# Shaping a nanobody against a phycobilisome protein

A tryptophan set in a helix, among phenylalanines and arginines, was the most distinctive residue of the site studied here. It belonged to the target, a bacterial phycobilisome protein, and the binder was a nanobody.

Target sequence: MLTQLRELSIAADGRYLRDEELQFMETYLASFDLRLSAYRKIQAAEAQIIRDVEMKMRALDPYLLMRGVEDFSNKWKADTVRVLRLSALAMLLDDEQRYKDRFLYWFQTLMRAFRTQRSCEATYRFLQEVIANYLTPEETKLIRPILETNRTLLGLN

Starting nanobody: QVQLVESGGGSVQAGGSLRLSCAASGYISSFLVVAWFRQAPGKGDERVAVIEIRDGETNYADSVKGRFTISQDNAKNTVYLQMNSLKPEDTALYYCASVTSYDEYDWSVNWGQGTQVTVSS

Here is the predicted structure of the unmutated complex.
Amino acid sequence: MLTQLRELSIAADGRYLRDEELQFMETYLASFDLRLSAYRKIQAAEAQIIRDVEMKMRALDPYLLMRGVEDFSNKWKADTVRVLRLSALAMLLDDEQRYKDRFLYWFQTLMRAFRTQRSCEATYRFLQEVIANYLTPEETKLIRPILETNRTLLGLN
Amino acid sequence: QVQLVESGGGSVQAGGSLRLSCAASGYISSFLVVAWFRQAPGKGDERVAVIEIRDGETNYADSVKGRFTISQDNAKNTVYLQMNSLKPEDTALYYCASVTSYDEYDWSVNWGQGTQVTVSS
């Protein structure tokens, strides 16, 4: 939304907007109540979502939350909470491009530097599975593309 | 508290070169990564170059590969962006960012304020 509004304000200098250009605003407004409902449900269920993902991670491979002999689960939780909150905001604002440019590409570089791509793939695959238990199917469809982008960019080189 | 200050921006004709500097208030040897970003008018932010400080490994956006070079000078606590073969579409506010730590307590990006680059045709 924010990226599209900025681009449109530049392109429409000195003219009225076309009906097609207005249509994206109408489409966003029509979906806003659903986006806000999903956002509030994610916020309310954050602790349960993270715990459920952690349990799936430990069931798959306990070493995904380890660095050698050190338990990195607290750092993993902090990172996963940050990604969840920013993903929810990107869904609320319908602006995945701004989310990628301001955070996700930067975080991808960090995850490469620390060689955590395998853990990220599993984390953001499980996050998609888990979050559906706390949302309606329509709410899940709003956030799923952003969560899949997390899995591919953070989990795959 | 680490502060980042960019310099070296300005106006140049297409085909020209500029070198940007990102000076740190502390030792850059304590950084994990430094990156250069740009924000063109009416566009989102683009990460153009990254350097991993300890290994010297670099990565570039496809839009600048072969034209831009990121480098570090630990003695001067500075990271550089050498921009060659500049094009009008390279016109943007260029800013640097860094991460000093990635551990259980915190990680965050330290952002500079930016330096303007304008490339005229």
């Amino acid at each position: 939304m924010l990226t599209q509004l900025r681009e449109l304000s530049i392109a429409a200098d000195g003219r009225y907007l076309r009906d097609e250009e207005l249509q994206f605003m109408e489409t966003y407004l029509a979906s806003f109540d659903l986006r806000l409902s999903a956002y509030r449900k994610i916020q309310a269920a954050e602790a349960q979502i993270i715990r459920d993902v952690e349990m799936k991670m430990r069931a798959l491979d306990p070493y995904l939350l380890m660095r050698g002999v050190e338990d990195f689960s607290n750092k993993w939780k902090a990172d996963t909470v940050r990604v969840l909150r920013l993903s929810a905001l990107a869904m609320l604002l319908d602006d995945e491009q701004r989310y990628k440019d301001r955070f996700l590409y930067w975080f991808q570089t960090l995850m490469r530097a620390f060689r955590t791509q395998r853990s990220c793939e599993a984390t953001y695959r499980f996050l998609q599975e888990v979050i559906a238990n706390y949302l309606t199917p329509e709410e899940t469809k709003l956030i799923r593309p952003i969560l899949e982008t997390n899995r591919t960019l953070l989990g795959l080189n | 508290q680490v502060q980042l200050v960019e310099s070296g921006g300005g106006s140049v004709q297409a085909g020209g070169s500029l070198r940007l500097s990102c000076a740190a208030s502390g030792y850059i040897s304590s950084f994990l990564v430094v990156a250069w970003f740009r924000q063109a008018p009416g566009k989102g932010d683009e990460r153009v170059a990254v350097i991993e400080i300890r290994d010297g490994e670099t990565n570039y956006a496809d839009s600048v590969k072969g034209r831009f070079t990121i480098s570090q000078d630990n003695a001067k606590n500075t990271v550089y962006l050498q921009m060659n073969s500049l094009k009008p579409e390279d016109t943007a506010l260029y800013y640097c960012a860094s991460v000093t730590s990635y551990d259980e307590y915190d990680w965050s990006v330290n952002w500079g304020q930016g330096t303007q680059v304008t490339v005229s045709s």

All structures were modelled, so every effect on binding is a prediction, not a measurement. Residues are numbered sequentially along each chain, not by an antibody scheme. Each design was built on and compared with the template, the best design up to that point.

## The binder's CDR2 and CDR3 loops

The first design put glycine in place of the binder's Tyr102, in CDR3. The starting nanobody had no reliable pose, so the tyrosine had no known partners. Within the binder, this swap decreased predicted affinity for the target. The pose remained uncertain, leaving no contacts to explain the loss.

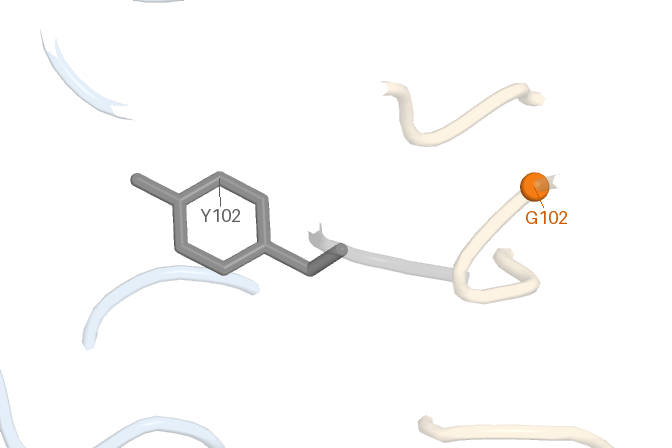
Glycine in place of binder Tyr102, with no target residue near enough to draw; close-ups show the old side chain in gray, the new in orange and target residues in blue. In every panel, a dashed line is a polar contact in that particular model; the discussion ignores those that don't recur across predictions.

Aspartate in place of the binder's Glu52 shortened an acidic CDR2 side chain whose partners were also unknown. The swap seemed to diminish affinity in the model. No dependable pose emerged to show why.

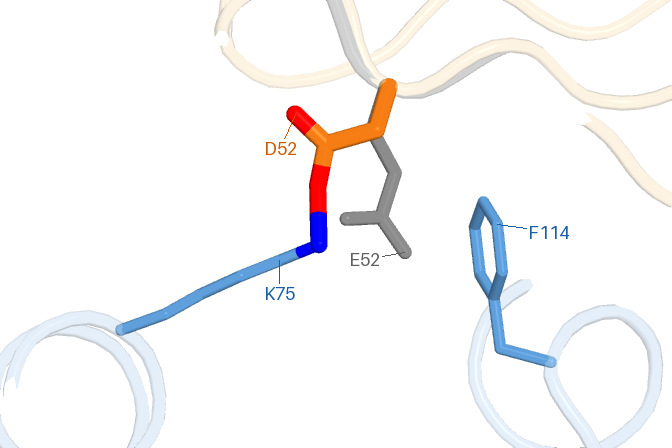
Aspartate in place of binder Glu52, with target Lys75 and Phe114.

Next came tryptophan in place of the binder's Val109, a CDR3 residue with no assignable contacts. Computationally, this design bound less favorably than the template. The larger ring may have been hard to accommodate, but the pose was too uncertain to tell.

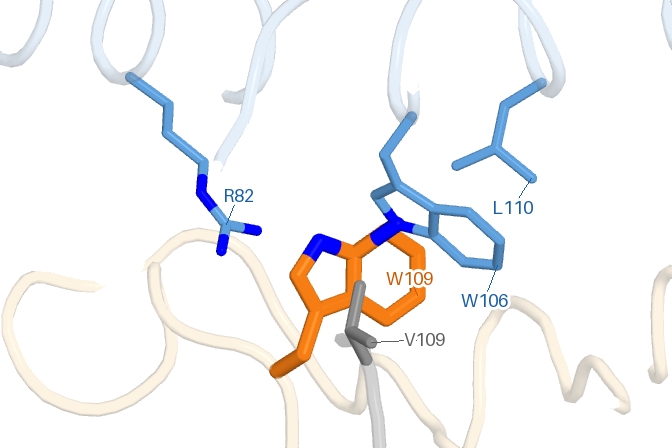
Tryptophan in place of binder Val109, with target Arg82, Trp106 and Leu110.

Aspartate in place of the binder's Tyr105 introduced a charge into CDR3, again where no partners were known. With this swap, recognition of the target was predicted to improve, and the design became the template. A credible pose now appeared, with Asp105 just grazing the target's Lys75. An acid may have suited that positive neighbor, though so faint a contact hardly explained the gain.

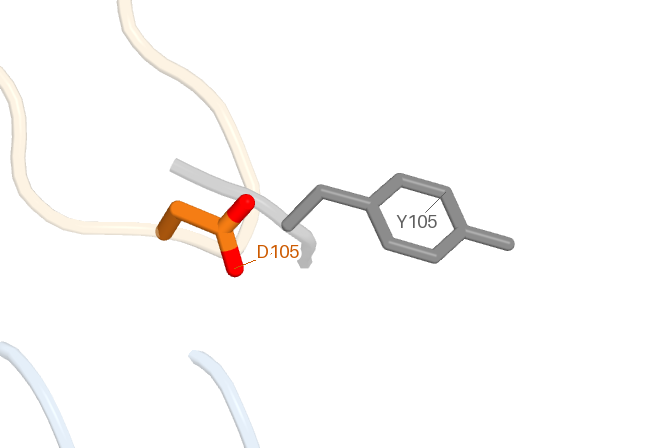
Aspartate in place of binder Tyr105, with no target residue near enough to draw.

## Contacts along the target's helices

In the new template, the binder's Glu52 lay against the target's Thr109 and formed a salt bridge with its Arg112. The next design had threonine in place of Glu52. This variant probably bound less strongly, by the model's account. It had no reliable pose. Threonine is short and neutral, so it presumably could not replace a carboxylate reaching out to arginine.

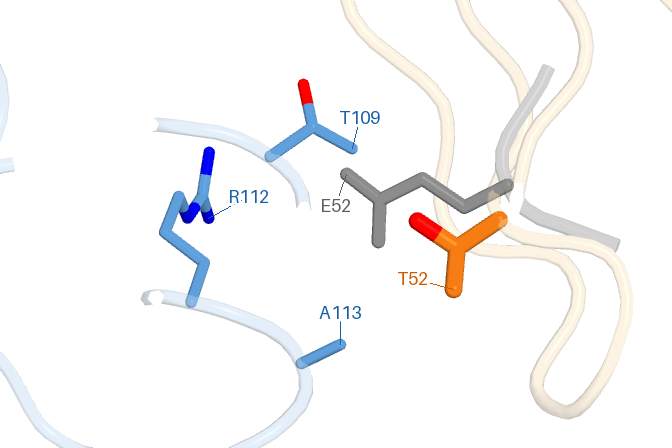
Threonine in place of binder Glu52, with target Thr109, Arg112 and Ala113.

Aspartate in place of Glu52 was then paired with isoleucine in place of the binder's Val109, which rested on the target's Trp106. The pair likely disfavored complex formation, and by a large predicted margin. The pose was lost. Neither swap could be blamed alone, although the earlier results at position 52 suggested that glutamate's length mattered as well as its charge.

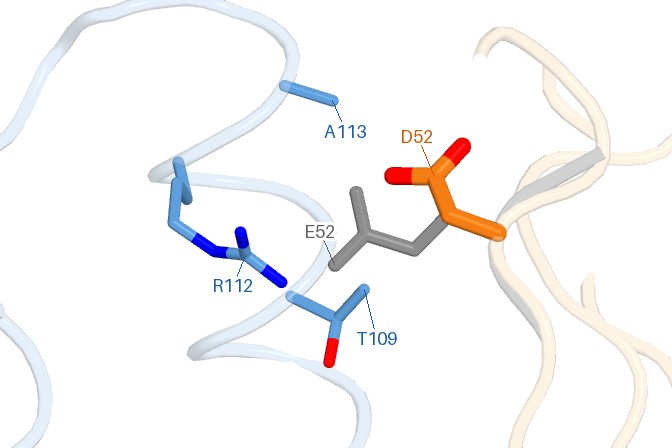
Aspartate in place of binder Glu52, with target Thr109, Arg112 and Ala113.

The binder's Ser98, in CDR3, only brushed the target's Trp106, and glycine was tried in its place. The swap left predicted affinity about the same, and the template was kept. Gly98 brushed the same ring, while the binder's Asp105 gained contact with the target's Ala78. The serine hydroxyl apparently contributed little.

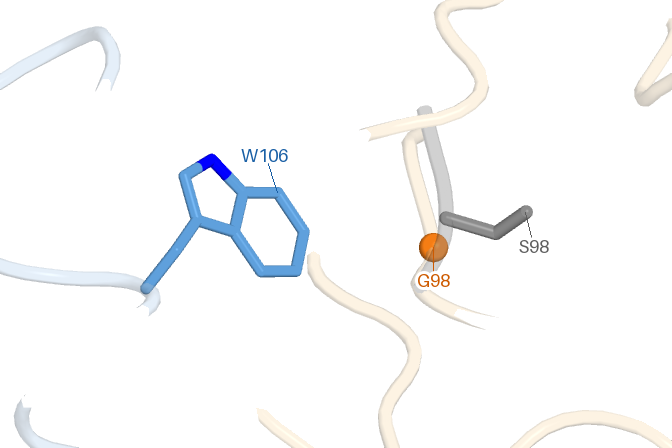
Glycine in place of binder Ser98, with target Trp106.

Aspartate in place of the binder's Glu104 shortened a CDR3 side chain that lightly touched the target's Lys75. This seemed to weaken modelled binding, and no stable placement was found. Reach may have mattered here too, but the light contact offered little evidence.

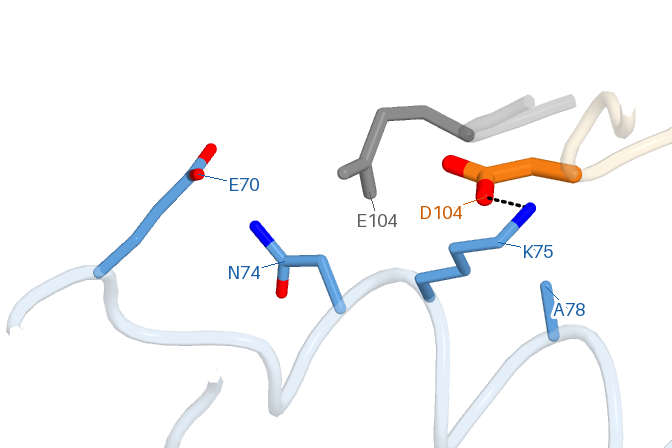
Aspartate in place of binder Glu104, with target Glu70, Asn74, Lys75 and Ala78.

Serine was next put in place of the binder's Tyr102. The tyrosine nestled among the target's Phe72, Lys75, Asp79, Leu110, Met111 and Phe114, and hydrogen-bonded to Asp79. In the calculations, this design bound far less favorably than the template. Its pose could not be trusted. Serine, like glycine before it, probably lacked the bulk to fill this largely hydrophobic hollow.

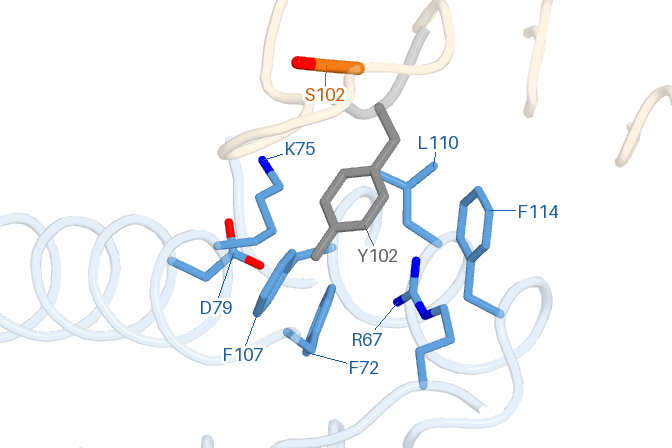
Serine in place of binder Tyr102, with target residues including Phe72, Lys75, Asp79, Leu110 and Phe114.

## CDR1 and CDR3 on the face around the target's Trp106

Alanine in place of the binder's Val33 trimmed a CDR1 side chain that pressed on the target's Trp106 and Thr109. Once this swap was made, recognition was expected to improve, and the design became the template. Ala33 only skimmed those residues, and the pose shifted. The binder's Leu32 left the target's Phe114 for Thr109 and Ala113, and its Phe37 reached the target's Asp101. The binder's Glu52 lost its packing on target Thr109, as did its Val99 on target Leu110. The smaller side chain may have let the nanobody settle more comfortably against the helix.

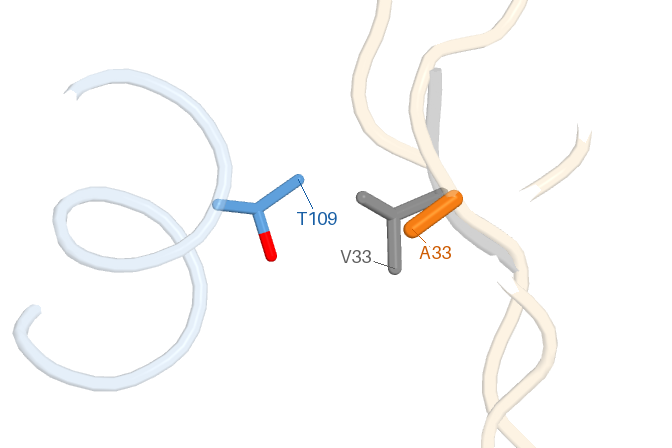
Alanine in place of binder Val33, with target Thr109.

The binder's Val99, in CDR3, now lay on the target's Trp106 and Thr109. With isoleucine in place of Val99, the variant was predicted to bind more strongly, and it was carried forward. Ile99 packed only against Trp106 in this model, so the contacts did not explain the gain. Its extra carbon may simply have fitted the ring better.

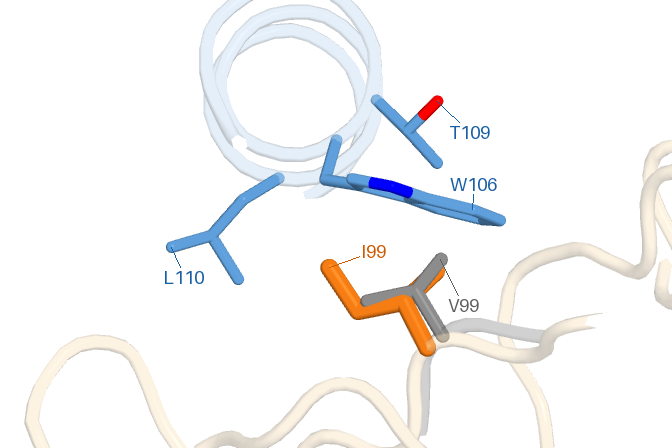
Isoleucine in place of binder Val99, with target Trp106, Thr109 and Leu110.

The next design combined glycine in place of the binder's Leu32 with glutamate in place of its Asp103. The leucine covered the target's Thr109, Leu110 and Ala113, while the aspartate grazed the target's Leu110 and Phe114. According to the model, the pair likely hindered complex formation severely. No convincing pose remained. Losing leucine's hydrophobic cover was a plausible cause, but neither swap was tested alone.

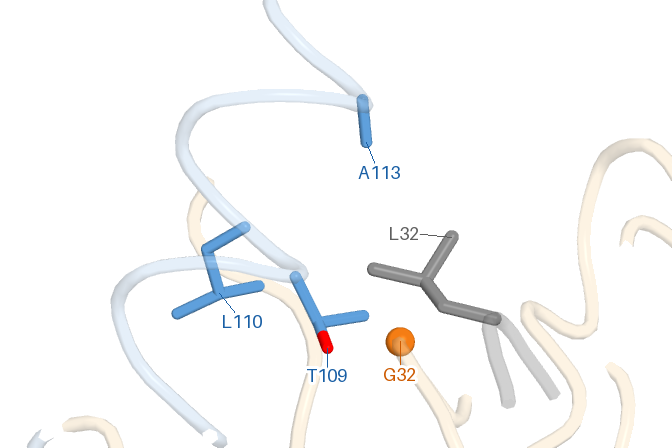
Glycine in place of binder Leu32, with target Thr109, Leu110 and Ala113.

Isoleucine in place of the binder's Ala35 came together with tyrosine in place of its Glu104. Ala35 sat against the target's Trp106. Glu104 by now formed a salt bridge with the target's Arg67, packed on its Lys75 and Phe114, and made a backbone hydrogen bond to Lys75. These swaps sharply decreased predicted affinity, and the pose became unreliable. Crowding at the tryptophan, loss of the salt bridge, or both could have been responsible.

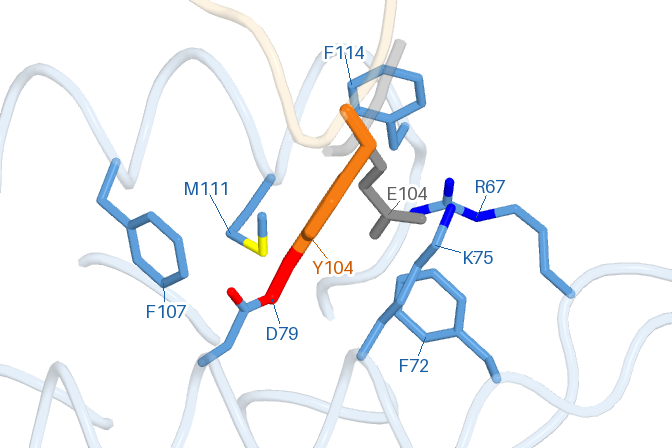
Tyrosine in place of binder Glu104, with target residues including Arg67, Phe72, Lys75 and Phe114.

Tyrosine was then tried in place of the binder's Ala33, which skimmed the target's Trp106 and Thr109. The swap seemed to diminish computed affinity greatly. The model found no secure pose. Since alanine had also outperformed valine, this position probably had little room against the helix.

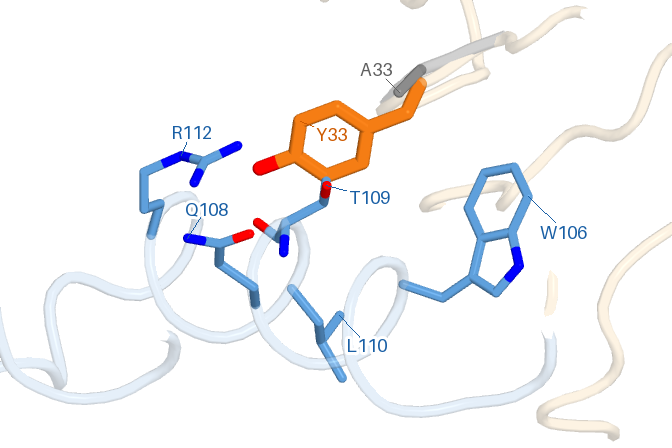
Tyrosine in place of binder Ala33, with target residues including Trp106, Thr109 and Arg112.

Another design had glycine in place of the binder's Ala35 and isoleucine in place of its Val109. Both old residues rested on the target's Trp106. Computationally, it bound more favorably than the template and replaced it. Gly35 made only slight contact with the tryptophan, and the binder's Trp111 lost contact with it, while Ile109 spanned the target's Phe103 and Trp106. Making room on one side and adding hydrophobic surface on another may have helped, but the credit could not be divided.

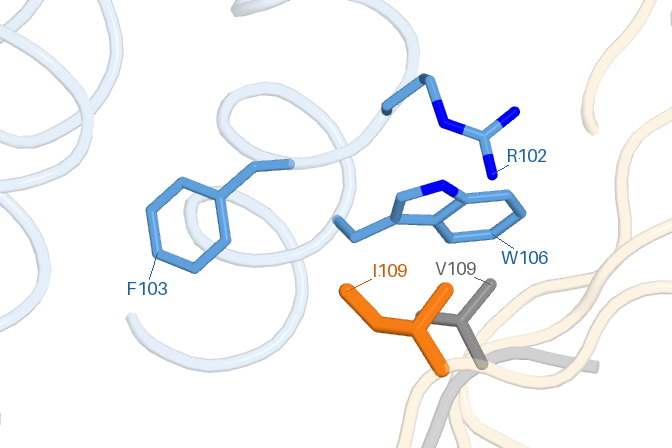
Isoleucine in place of binder Val109, with target Arg102, Phe103 and Trp106.

Tryptophan in place of the binder's Glu104 exchanged an acid for a large aromatic ring. The glutamate paired with the target's Arg67, lay against its Phe72, Lys75 and Phe114, and hydrogen-bonded to Lys75 through the backbone. With this swap, recognition was predicted to deteriorate. Trp104 kept the packing and the hydrogen bond and also leaned on the target's Arg67 and Thr116, but the salt bridge was gone. Taken with the aspartate result, this suggested that the position needed both negative charge and reach.

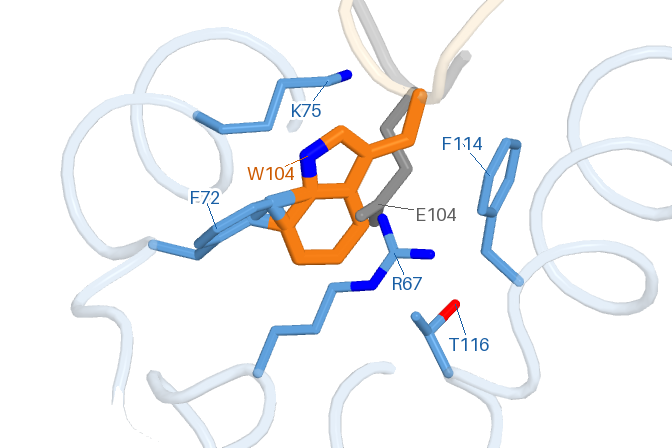
Tryptophan in place of binder Glu104, with target Arg67, Phe72, Lys75, Phe114 and Thr116.

## The interface as a whole

The best design carried Ala33, Gly35, Ile99, Asp105 and Ile109. It was predicted to bind far better than the starting nanobody, with a well-defined interface.

Final nanobody: QVQLVESGGGSVQAGGSLRLSCAASGYISSFLAVGWFRQAPGKGDERVAVIEIRDGETNYADSVKGRFTISQDNAKNTVYLQMNSLKPEDTALYYCASITSYDEDDWSINWGQGTQVTVSS

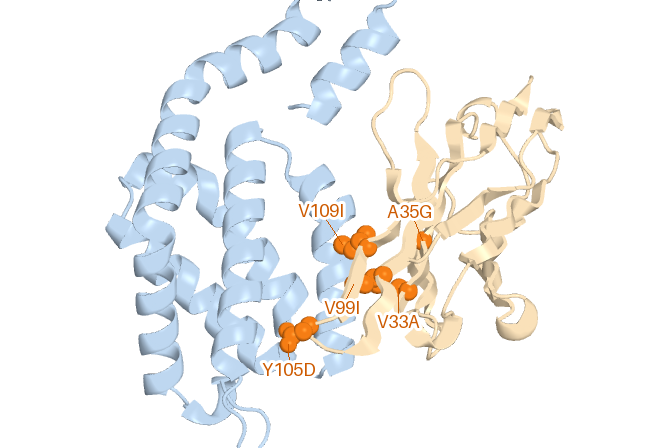
The final complex, with the target in pale blue, the binder in pale orange and the side chains that differ from the start as orange spheres.

The predictions favored a snug hydrophobic fit around the target's Trp106, supplied by the binder's Ala33, Phe37, Ala97, Ile99 and Ile109. Small residues suited binder positions 33 and 35, and isoleucine suited 99 and 109, although 35 and 109 improved only as a pair. The binder's Leu32, Ile99 and Trp107 covered the target's neighboring Leu110.

Around this core, the models favored acids facing the target's basic residues: binder Glu52 with Arg112, Glu104 with Arg67, and Asp105 beside Lys75. The binder's framework Asp45 also paired with the target's Arg6, though it was never varied.

The changes to avoid, by these predictions, were adding bulk at binder position 33, shortening or neutralizing Glu52 or Glu104, and shrinking the binder's Tyr102, even though that ring was not among the final contacts. Stripping Leu32 and enlarging position 35 were also suspect, but each was tested only alongside another swap.